Fitting a minibinder to a phosphoglycerate mutase

A valine in one of the target's loops sits amid a cluster of binder side chains, with a proline just along the chain and arginines nearby. The target is a 2,3-diphosphoglycerate-dependent phosphoglycerate mutase from a Deltaproteobacteria bacterium, and the binder is a 64-residue helical protein. The structures and effects described here are predictions from a structural model, and none has been verified by experiment.

Target sequence: MGRLLLIRHGESEGNRDRVFCRTPDVPLTEEGRCQARAAGEWIAERYAPVRIVTSPFARARQTADILAGVLGLAVVVEPGLRERSYGELAGQPYGAVRAHPDYDPGVYWQWCPPGGESLVEVAARAGEVLDRVARSAPGGDVLIVSHAAVMAALRCHVTGAWERGRVTPNAGIALVEHRDGAYLGLQLPGD

Starting binder: MLKVSDIDKDNLREEAEKRIKIADKYAKGGLWTEEINDSRDFILKHGDKETVDLVDDNFSKYQY

Predicted structure:
């Protein structure tokens, strides 16, 4: 029917500084806003979006609002699309994950940072949102604005496998088709 | 596009530096590809600690 465009928010202050955000309120940088606008223009030339669904976190919401301005669409907030909680690693440099004594890269999706979430838990809540949106049969393309960990979790939800090394740049897009109750896979637009 | 098969296993540090620059270029254009992901995964699997750390550090903004 239509396509689901999974979109990571533009560059945030946390991304610029290479630290996990301390709060949901960490905003986009100026570069992040430019990225979101460019993504909206790129989408407008190639797709027929009818709805934008976003994480409630400021960086995602701001990305979605910029996309909405470019595309002339309404924005719906879905709490299930919020970023993975990194718990006690909040505010720490990204390297804290690899340095953590309990982290096992061989089963990285199972690791739960203290006070946070595993990727399995993220996939469960974000997957429920994706499924509900897909089944609603919206009559056109839908943008799903979320976060890096959610992008990885939704890749697994769609493909059935955890694939190490799969990353998404800020404002990056993944294309998902849904037909007759099934996902047909995930494609990157550069492919 | 540089393919995984083009990676010089004897010079993984230099290959990592090339791939970091290519990834930055593609990230700015919004046209990320699976070849970028595959190359990163290959280097993370086969590189020494310093090379893996270089790749992880420079790709962390795409991961988190």
């Amino acid at each position: 029917m239509g396509r689901l465009l999974l979109i990571r928010h533009g560059e945030s202050e946390g991304n610029r500084d290479r630290v996990f955000c301390r709060t949901p309120d960490v905003p986009l940088t100026e570069e992040g806003r430019c990225q979101a606008r460019a993504a909206g223009e790129w989408i407008a030339e190639r797709y027929a979006p009818v709805r934008i669904v976003t994480s409630p976190f400021a960086r995602a919401r701001q990305t979605a609002d910029i996309l909405a301005g470019v595309l002339g669409l309404a924005v719906v907030v879905e709490p299930g699309l919020r970023e993975r909680s990194y718990g006690e690693l909040a505010g720490q440099p990204y390297g804290a994950v690899r340095a953590h004594p309990d982290y096992d890269p061989g089963v990285y999706w199972q690791w739960c940072p203290p006070g946070g979430e595993s990727l399995v838990e993220v996939a469960a809540r974000a997957g429920e949102v994706l499924d509900r949106v897909a089944r609603s049969a919206p009559g056109g393309d839908v943008l799903i604005v979320s976060h890096a960990a959610v992008m990885a979790a939704l890749r697994c939800h769609v493909t059935g496998a955890w694939e190490r090394g799969r990353v998404t740049p800020n404002a990056g897009i993944a294309l998902v088709e849904h037909r007759d109750g099934a996902y047909l896979g995930l494609q990157l637009p550069g492919d | 596009m540089l393919k995984v098969s083009d990676i010089d296993k004897d010079n993984l540090r230099e290959e990592a530096e090339k791939r970091i620059k290519i990834a930055d270029k593609y990230a700015k254009g919004g046209l990320w590809t699976e070849e970028i992901n595959d190359s990163r995964d290959f280097i993370l699997k086969h590189g020494d600690k310093e090379t893996v750390d270089l790749v992880d550090d420079n790709f962390s903004k795409y991961q988190y």

That valine is the target's Val167. Each design makes one or more swaps in the reference, meaning the best binder so far, which at first is the starting sequence.

The first design swaps Asp56 to Ile, and predicted affinity falls sharply. In the reference, Asp56 on the binder's third helix lies against the target's Arg98 and forms a salt bridge with it. Isoleucine cannot pair with that charge, a likely reason why the model finds no convincing way to dock the variant.

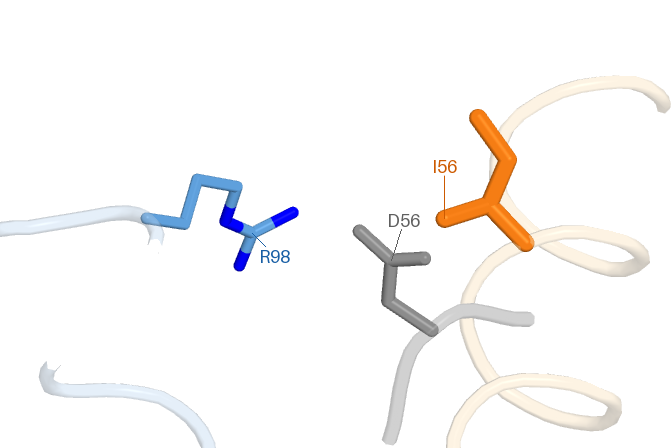
Asp56 to Ile near the target's Arg98, with the old side chain gray, the new one orange and target residues blue. In every panel, a dashed line is a polar contact in that particular model; the text counts only contacts that most of the models share.

Next come Trp32 to Phe, Thr33 to Asn and His46 to Asn, together predicted to be highly detrimental to binding. In the binder's loop, Trp32 rests on the target's Val167 and Pro169 and hydrogen bonds to the Val167 backbone, while Thr33 lies on the target's Gly190. His46, on the second helix, has no lasting contact. The variant's placement is uncertain, and no single swap can be blamed.

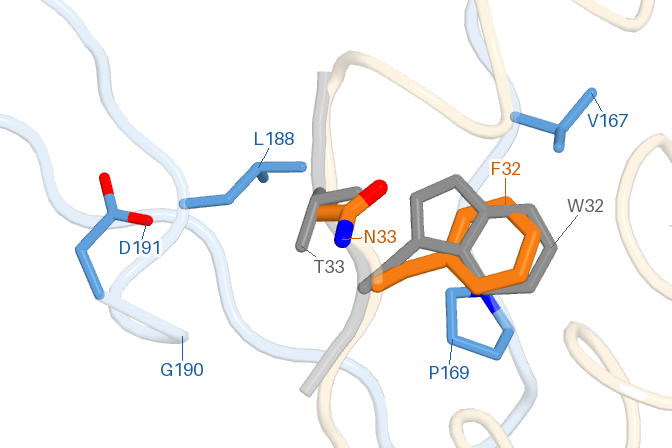
Trp32 to Phe and Thr33 to Asn near the target's Val167, Pro169 and Gly190.

Swapping Asn37 to Gly, Phe42 to Tyr and Phe59 to Tyr gives a stronger predicted binder. Asn37, on the second helix, lay against the target's Arg166 and hydrogen bonded to its Val167 backbone, whereas glycine only grazes Val167. Neither new tyrosine keeps a contact, and binder Asp53 loses its salt bridge to the target's Arg98. These losses do not explain the gain. All three swaps enter the reference.

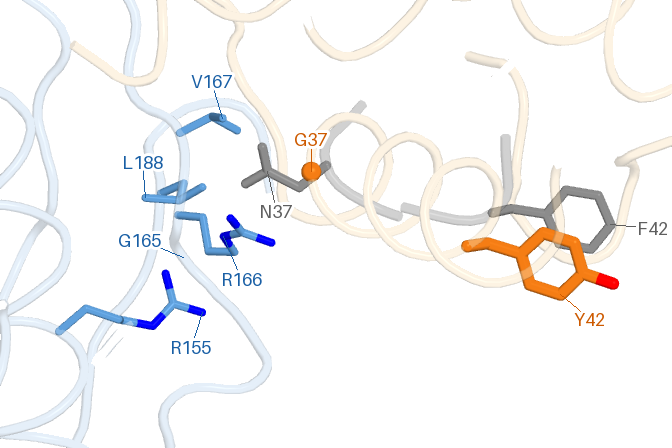
Asn37 to Gly and Phe42 to Tyr, with the target's Arg155, Arg166 and Val167.

With Leu31 to Ile and Asp38 to Lys, modelled affinity drops steeply, and no reliable complex emerges. Leu31 in the loop only brushes the target's Gly190, but Asp38 on the second helix now forms a salt bridge with the target's Arg164. Lysine would turn that attraction into repulsion, though the isoleucine may also contribute.

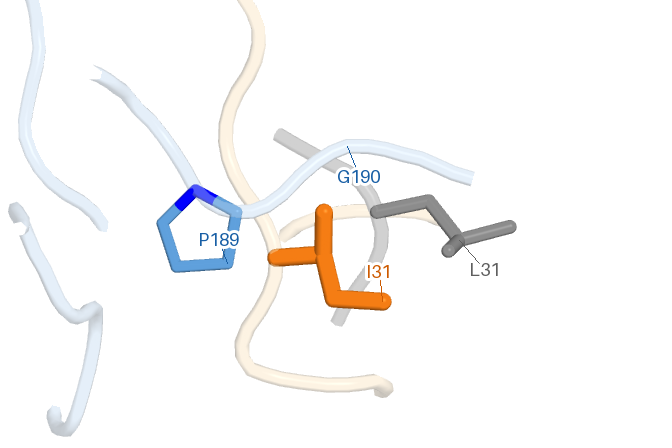
Leu31 to Ile near the target's Pro189 and Gly190.

As far as binding goes, Ala27 to Met with Gln63 to Tyr is predicted to do considerable harm. Ala27 on the first helix sits against the target's Pro169, and Gln63 on the third skims its Ala148, Ala149, Arg166 and Val167. Both replacements are larger, so crowding is plausible, but there is no trustworthy structure to confirm it.

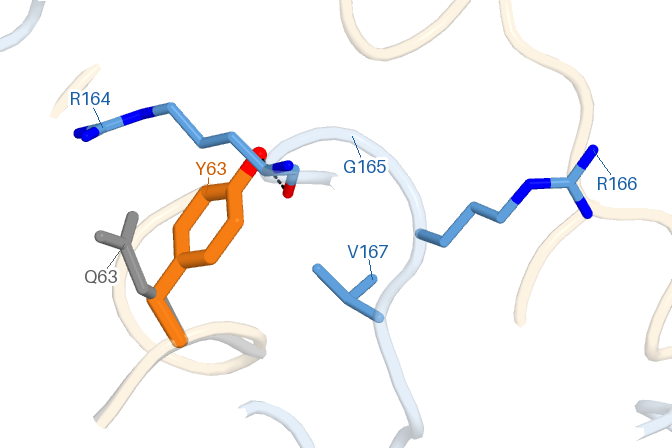
Gln63 to Tyr beside the target's Arg164 to Val167 stretch.

The Tyr64 to Asp variant is a much weaker binder in the model, with no settled position on the target. Tyr64, the binder's last residue, nestles among the target's Phe20, Tyr86, Tyr94 and Val97. A broad ring suits this aromatic, greasy patch, while a short, charged aspartate would cover little of it and be costly to bury.

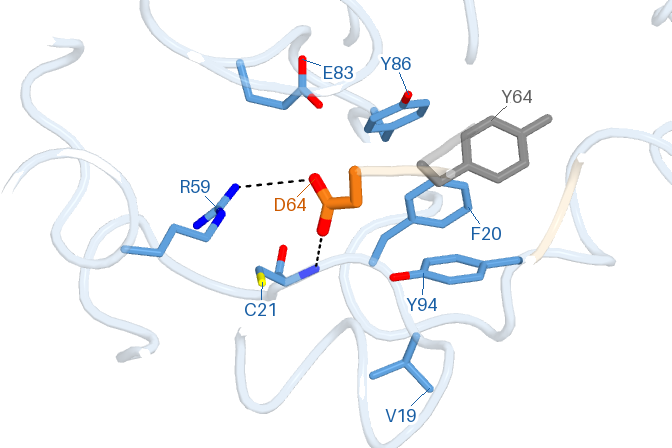
Tyr64 to Asp among target residues including Phe20, Tyr86 and Tyr94.

For the design with Leu31 to Val, Leu44 to Phe and Tyr62 to His, computed affinity falls a long way and the docking is uncertain. Both leucines make only glancing contact. Tyr62, on the third helix, lies on the target's Val167 and Pro169 and pairs backbone to backbone with its Thr168. A smaller, more polar ring there is a reasonable suspect, though it is not tested alone.

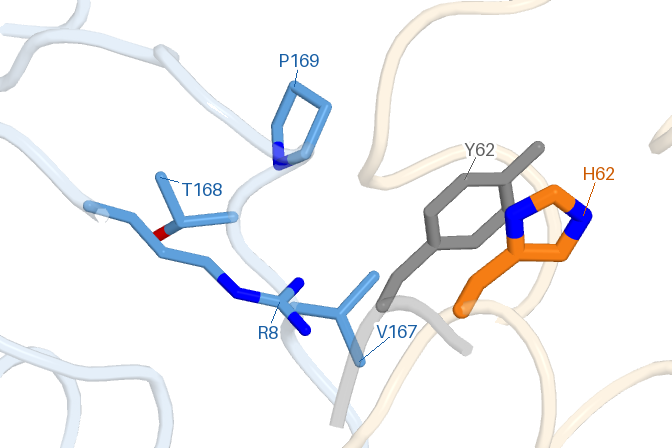
Tyr62 to His beside the target's Arg8, Val167, Thr168 and Pro169.

Trp32 to Glu with Gly37 to Val is strongly detrimental to predicted binding. The binder shifts: Glu32 lies on the target's Gly165 and Val167, without tryptophan's contact with Pro169, and Val37 meets the target's Arg164. Binder Asp41 gains a salt bridge to that arginine, but binder Glu34 loses its bridge to the target's Arg155. The new contacts apparently do not make up for the old arrangement.

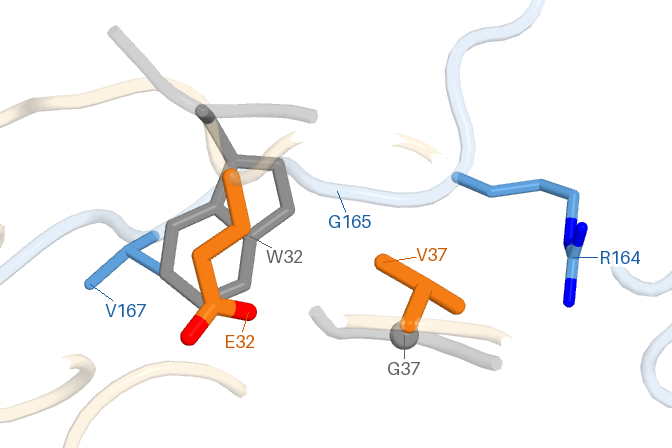
Trp32 to Glu and Gly37 to Val near the target's Arg164, Gly165 and Val167, with the old binder laid onto the new pose.

The Ile43 to Leu variant is predicted to bind more strongly, and it becomes the reference. Neither side chain at this second-helix position keeps contact with the target, so the interface offers no explanation. Leucine generally suits a helix better than isoleucine does, and it may steady the binder's fold.

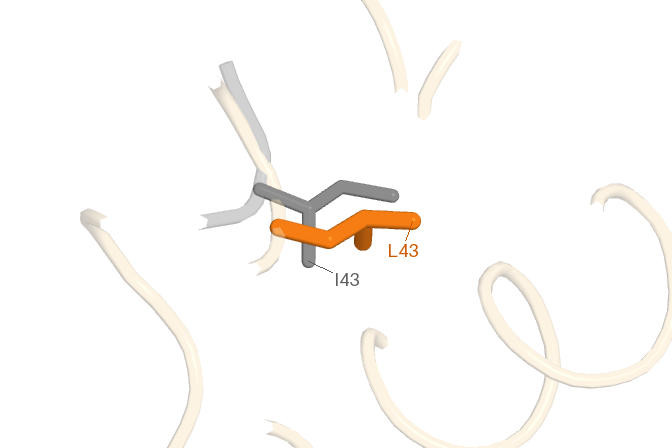
Ile43 to Leu, with no target residue close enough to be drawn.

With Trp32 to Phe on its own, predicted affinity drops heavily and the binder has no dependable placement. Phenylalanine offers the target's Val167 and Pro169 a smaller ring, and it lacks the ring NH that can donate a hydrogen bond. Either difference could matter in this sequence.

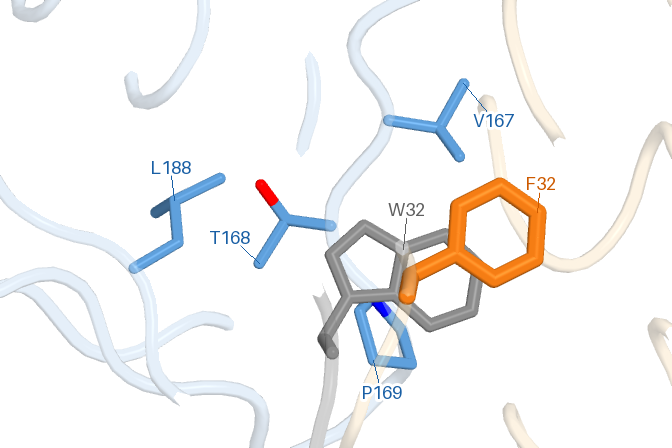
Trp32 to Phe near the target's Val167, Thr168, Pro169 and Leu188.

Tyr62 to Ser is also expected to be very damaging to binding, and the model cannot place it with confidence. Serine could in principle keep the backbone pairing with the target's Thr168, but it has no ring to lay over Val167 and Pro169. That suggests the side chain matters here as well as the backbone.

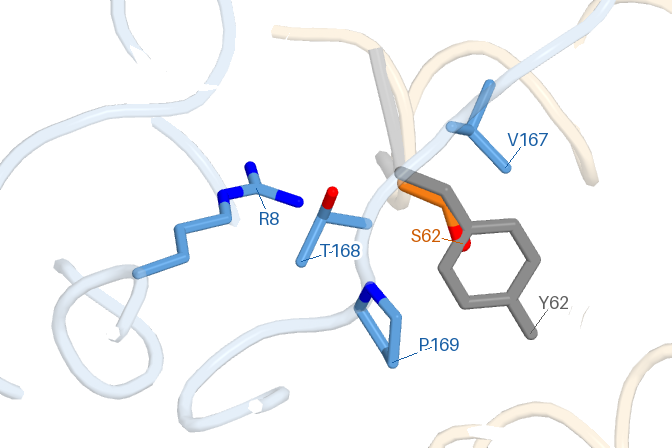
Tyr62 to Ser beside the target's Arg8, Val167, Thr168 and Pro169.

Thr33 to Asn alone makes a far weaker predicted binder, again without a reliable complex. Threonine rests on the target's Gly190, and its branched shape may fit there or help set the binder's loop. Both loop swaps from the second design are therefore unfavorable individually in this reference.

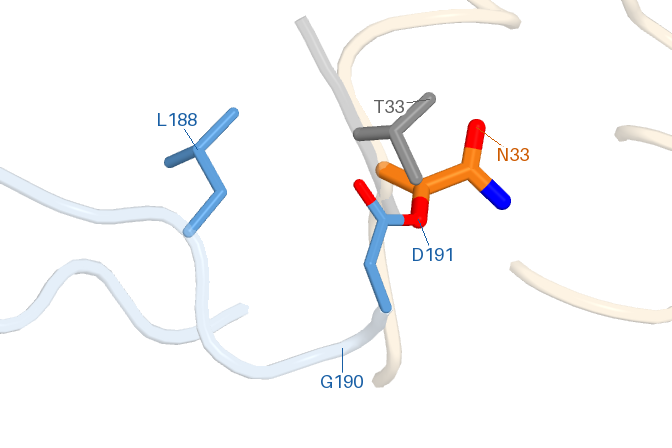
Thr33 to Asn near the target's Leu188, Gly190 and Asp191.

For Trp32 to Phe combined with Asn58 to Gly, predicted affinity rises. Phe32 gives up tryptophan's hydrogen bonds but lies across the target's Val167, Thr168 and Pro169. Asn58, on the third helix, only brushed the target's Arg18, and glycine makes no lasting contact. Binder Ala27 leaves Pro169, while Leu31, Thr33 and Glu34 gain contacts with the target's Trp42, Asp191 and Arg164 respectively.

Since Phe32 alone fared badly, Gly58 makes the difference in this pairing, perhaps by letting the binder settle differently. Whether it would help alongside tryptophan is untested. Both swaps join the reference.

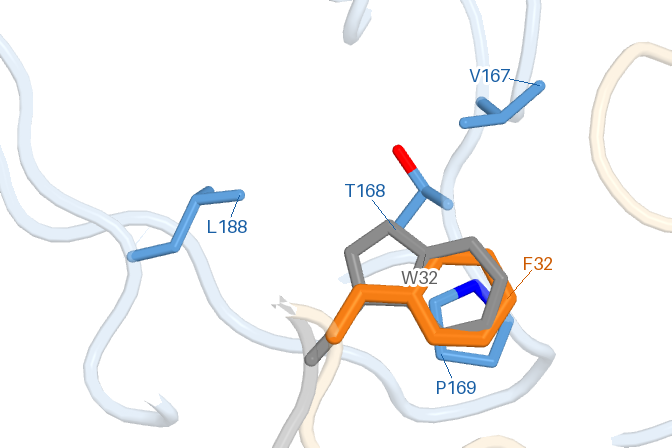
Trp32 to Phe, shown with the target's Val167, Thr168, Pro169 and Leu188.

Thr33 to His, Asp38 to Glu and Ser60 to Met together are markedly detrimental to modelled binding. His33 loses threonine's hold on the target's Gly190 and Asp191. Glu38 keeps the negative charge but not the salt bridge to the target's Arg164, which binder Glu34 also loses. Met60, on the third helix, still touches the target's Tyr94 but lacks serine's hydrogen bond to its Arg18. Any of these losses could contribute.

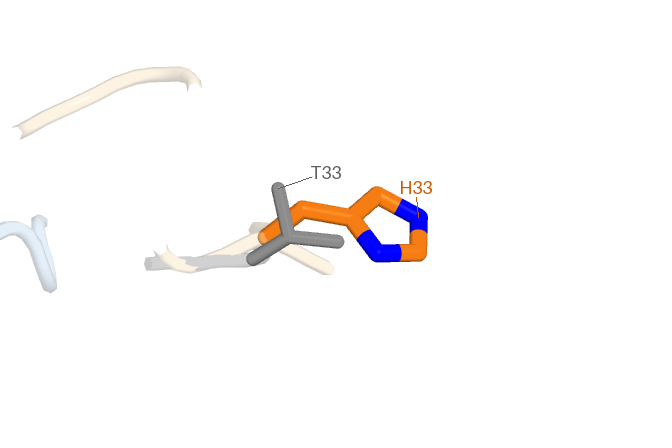
Thr33 to His, with the old binder laid onto the new pose and no target residue close enough to be drawn.

The Tyr62 to Leu variant is predicted to bind much more weakly and has no convincing docked structure. Leucine is hydrophobic, like the target's Val167 and Pro169, so greasiness alone seems insufficient. Tyrosine's flat shape, its reach or its hydroxyl may be needed.

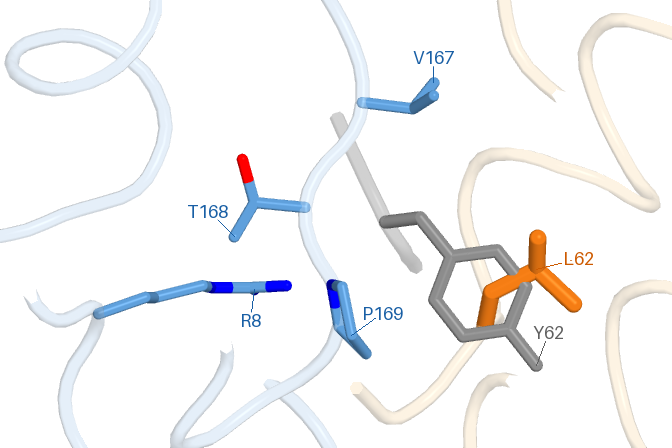
Tyr62 to Leu near the target's Val167, Thr168 and Pro169, with the variant laid onto the earlier design's pose.

With Arg40 to Lys, Leu44 to Ala and Lys61 to Glu, computed affinity falls steeply. Arg40 on the second helix lies on the target's Val167, and Leu44 grazes its Arg98. Lys61 on the third helix hydrogen bonds through its backbone to the target's Arg8 and sits near the like-charged Arg18. Glutamate looks a better match on charge alone, yet the trio yields no reliable complex, and the cause is unresolved.

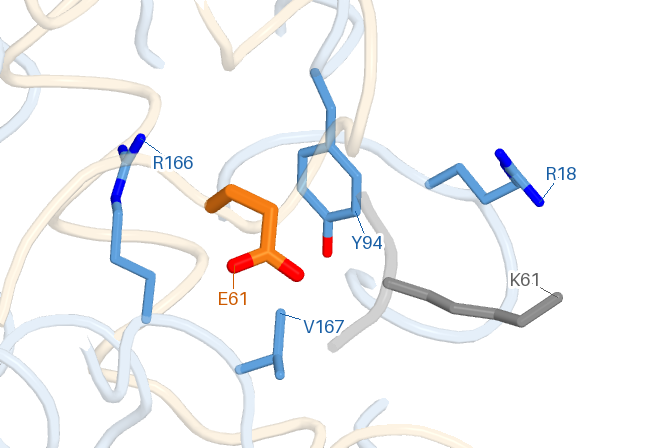
Lys61 to Glu with the target's Arg18, Tyr94, Arg166 and Val167, the variant laid onto the earlier design's pose.

Asp38 to His, Asp57 to Glu and Tyr62 to Phe are, as a set, predicted to hurt binding badly, and the docking is uncertain. Histidine removes the charge facing the target's Arg164. Glutamate lengthens a third-helix side chain that forms a salt bridge with the target's Arg18, and phenylalanine drops the tyrosine hydroxyl. With all three changed, this does not prove the hydroxyl essential.

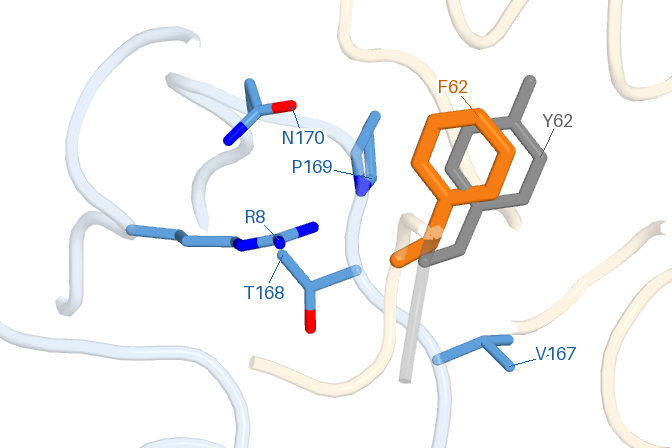
Tyr62 to Phe near the target's Arg8, Val167 and Pro169, with the variant laid onto the earlier design's pose.

Swapping Gly30 to Asp, Asp38 to Ser and Asp57 to Gln gives a far weaker predicted binder that the model cannot seat reliably. Gly30 in the loop skims the target's Pro169, Ala171, Gly172 and Ile173, where a charged side chain may not fit. The other swaps remove the acids paired with the target's Arg164 and Arg18.

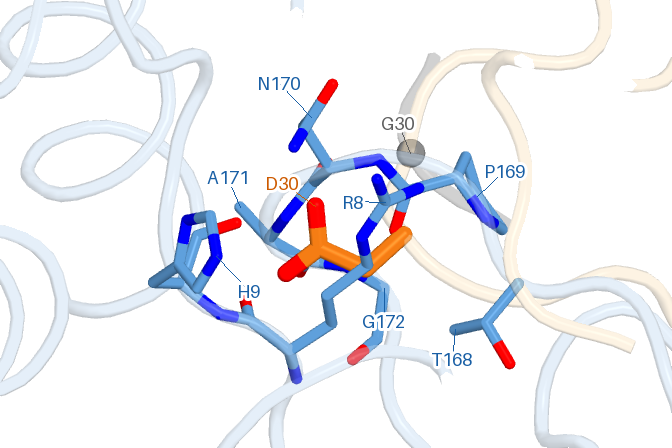
Gly30 to Asp near the target's Pro169, Ala171 and Gly172, with the variant laid onto the earlier design's pose.

The best design overall carries Trp32 to Phe, Asn37 to Gly, Phe42 to Tyr, Ile43 to Leu, Asn58 to Gly and Phe59 to Tyr. It is predicted to bind far better than the starting sequence, with a confidently modelled interface.

Final binder: MLKVSDIDKDNLREEAEKRIKIADKYAKGGLFTEEIGDSRDYLLKHGDKETVDLVDDGYSKYQY

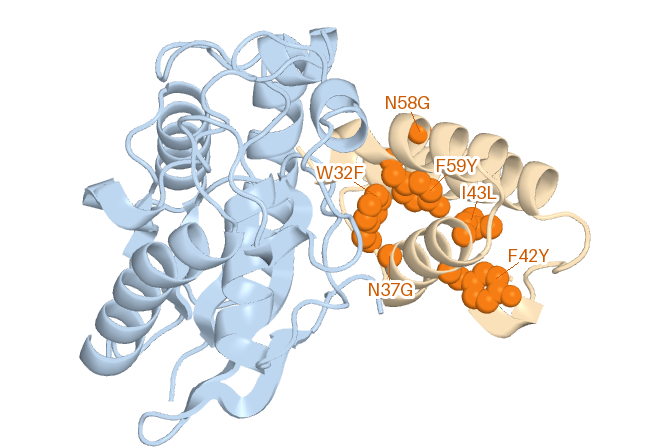
The whole final complex, with the target pale blue, the binder pale orange and side chains that differ from the start as orange spheres.

The predictions favor a binder that covers this target's hydrophobic patches with rings. Tyr62 and an aromatic residue at binder position 32 lie over the target's Val167 and Pro169, with phenylalanine favored only in the company of Gly58. Binder Tyr64 covers the target's Phe20, Tyr86, Tyr94 and Val97, and Thr33 sits against its Gly190 and Asp191.

Around those rings, the predictions favor acids facing the target's arginines: Asp56 with Arg98, Asp57 with Arg18, Asp38 with Arg164, and Glu34 with Arg155 and Arg164. Only Asp56 is tested alone, so the case for the others is less direct. The swaps to avoid most clearly are those that remove the ring at binder position 62 or 64, strip the charge from Asp56, or replace Thr33 with asparagine. Positions with little target contact appear to offer more room for improvement, as Leu43 suggests.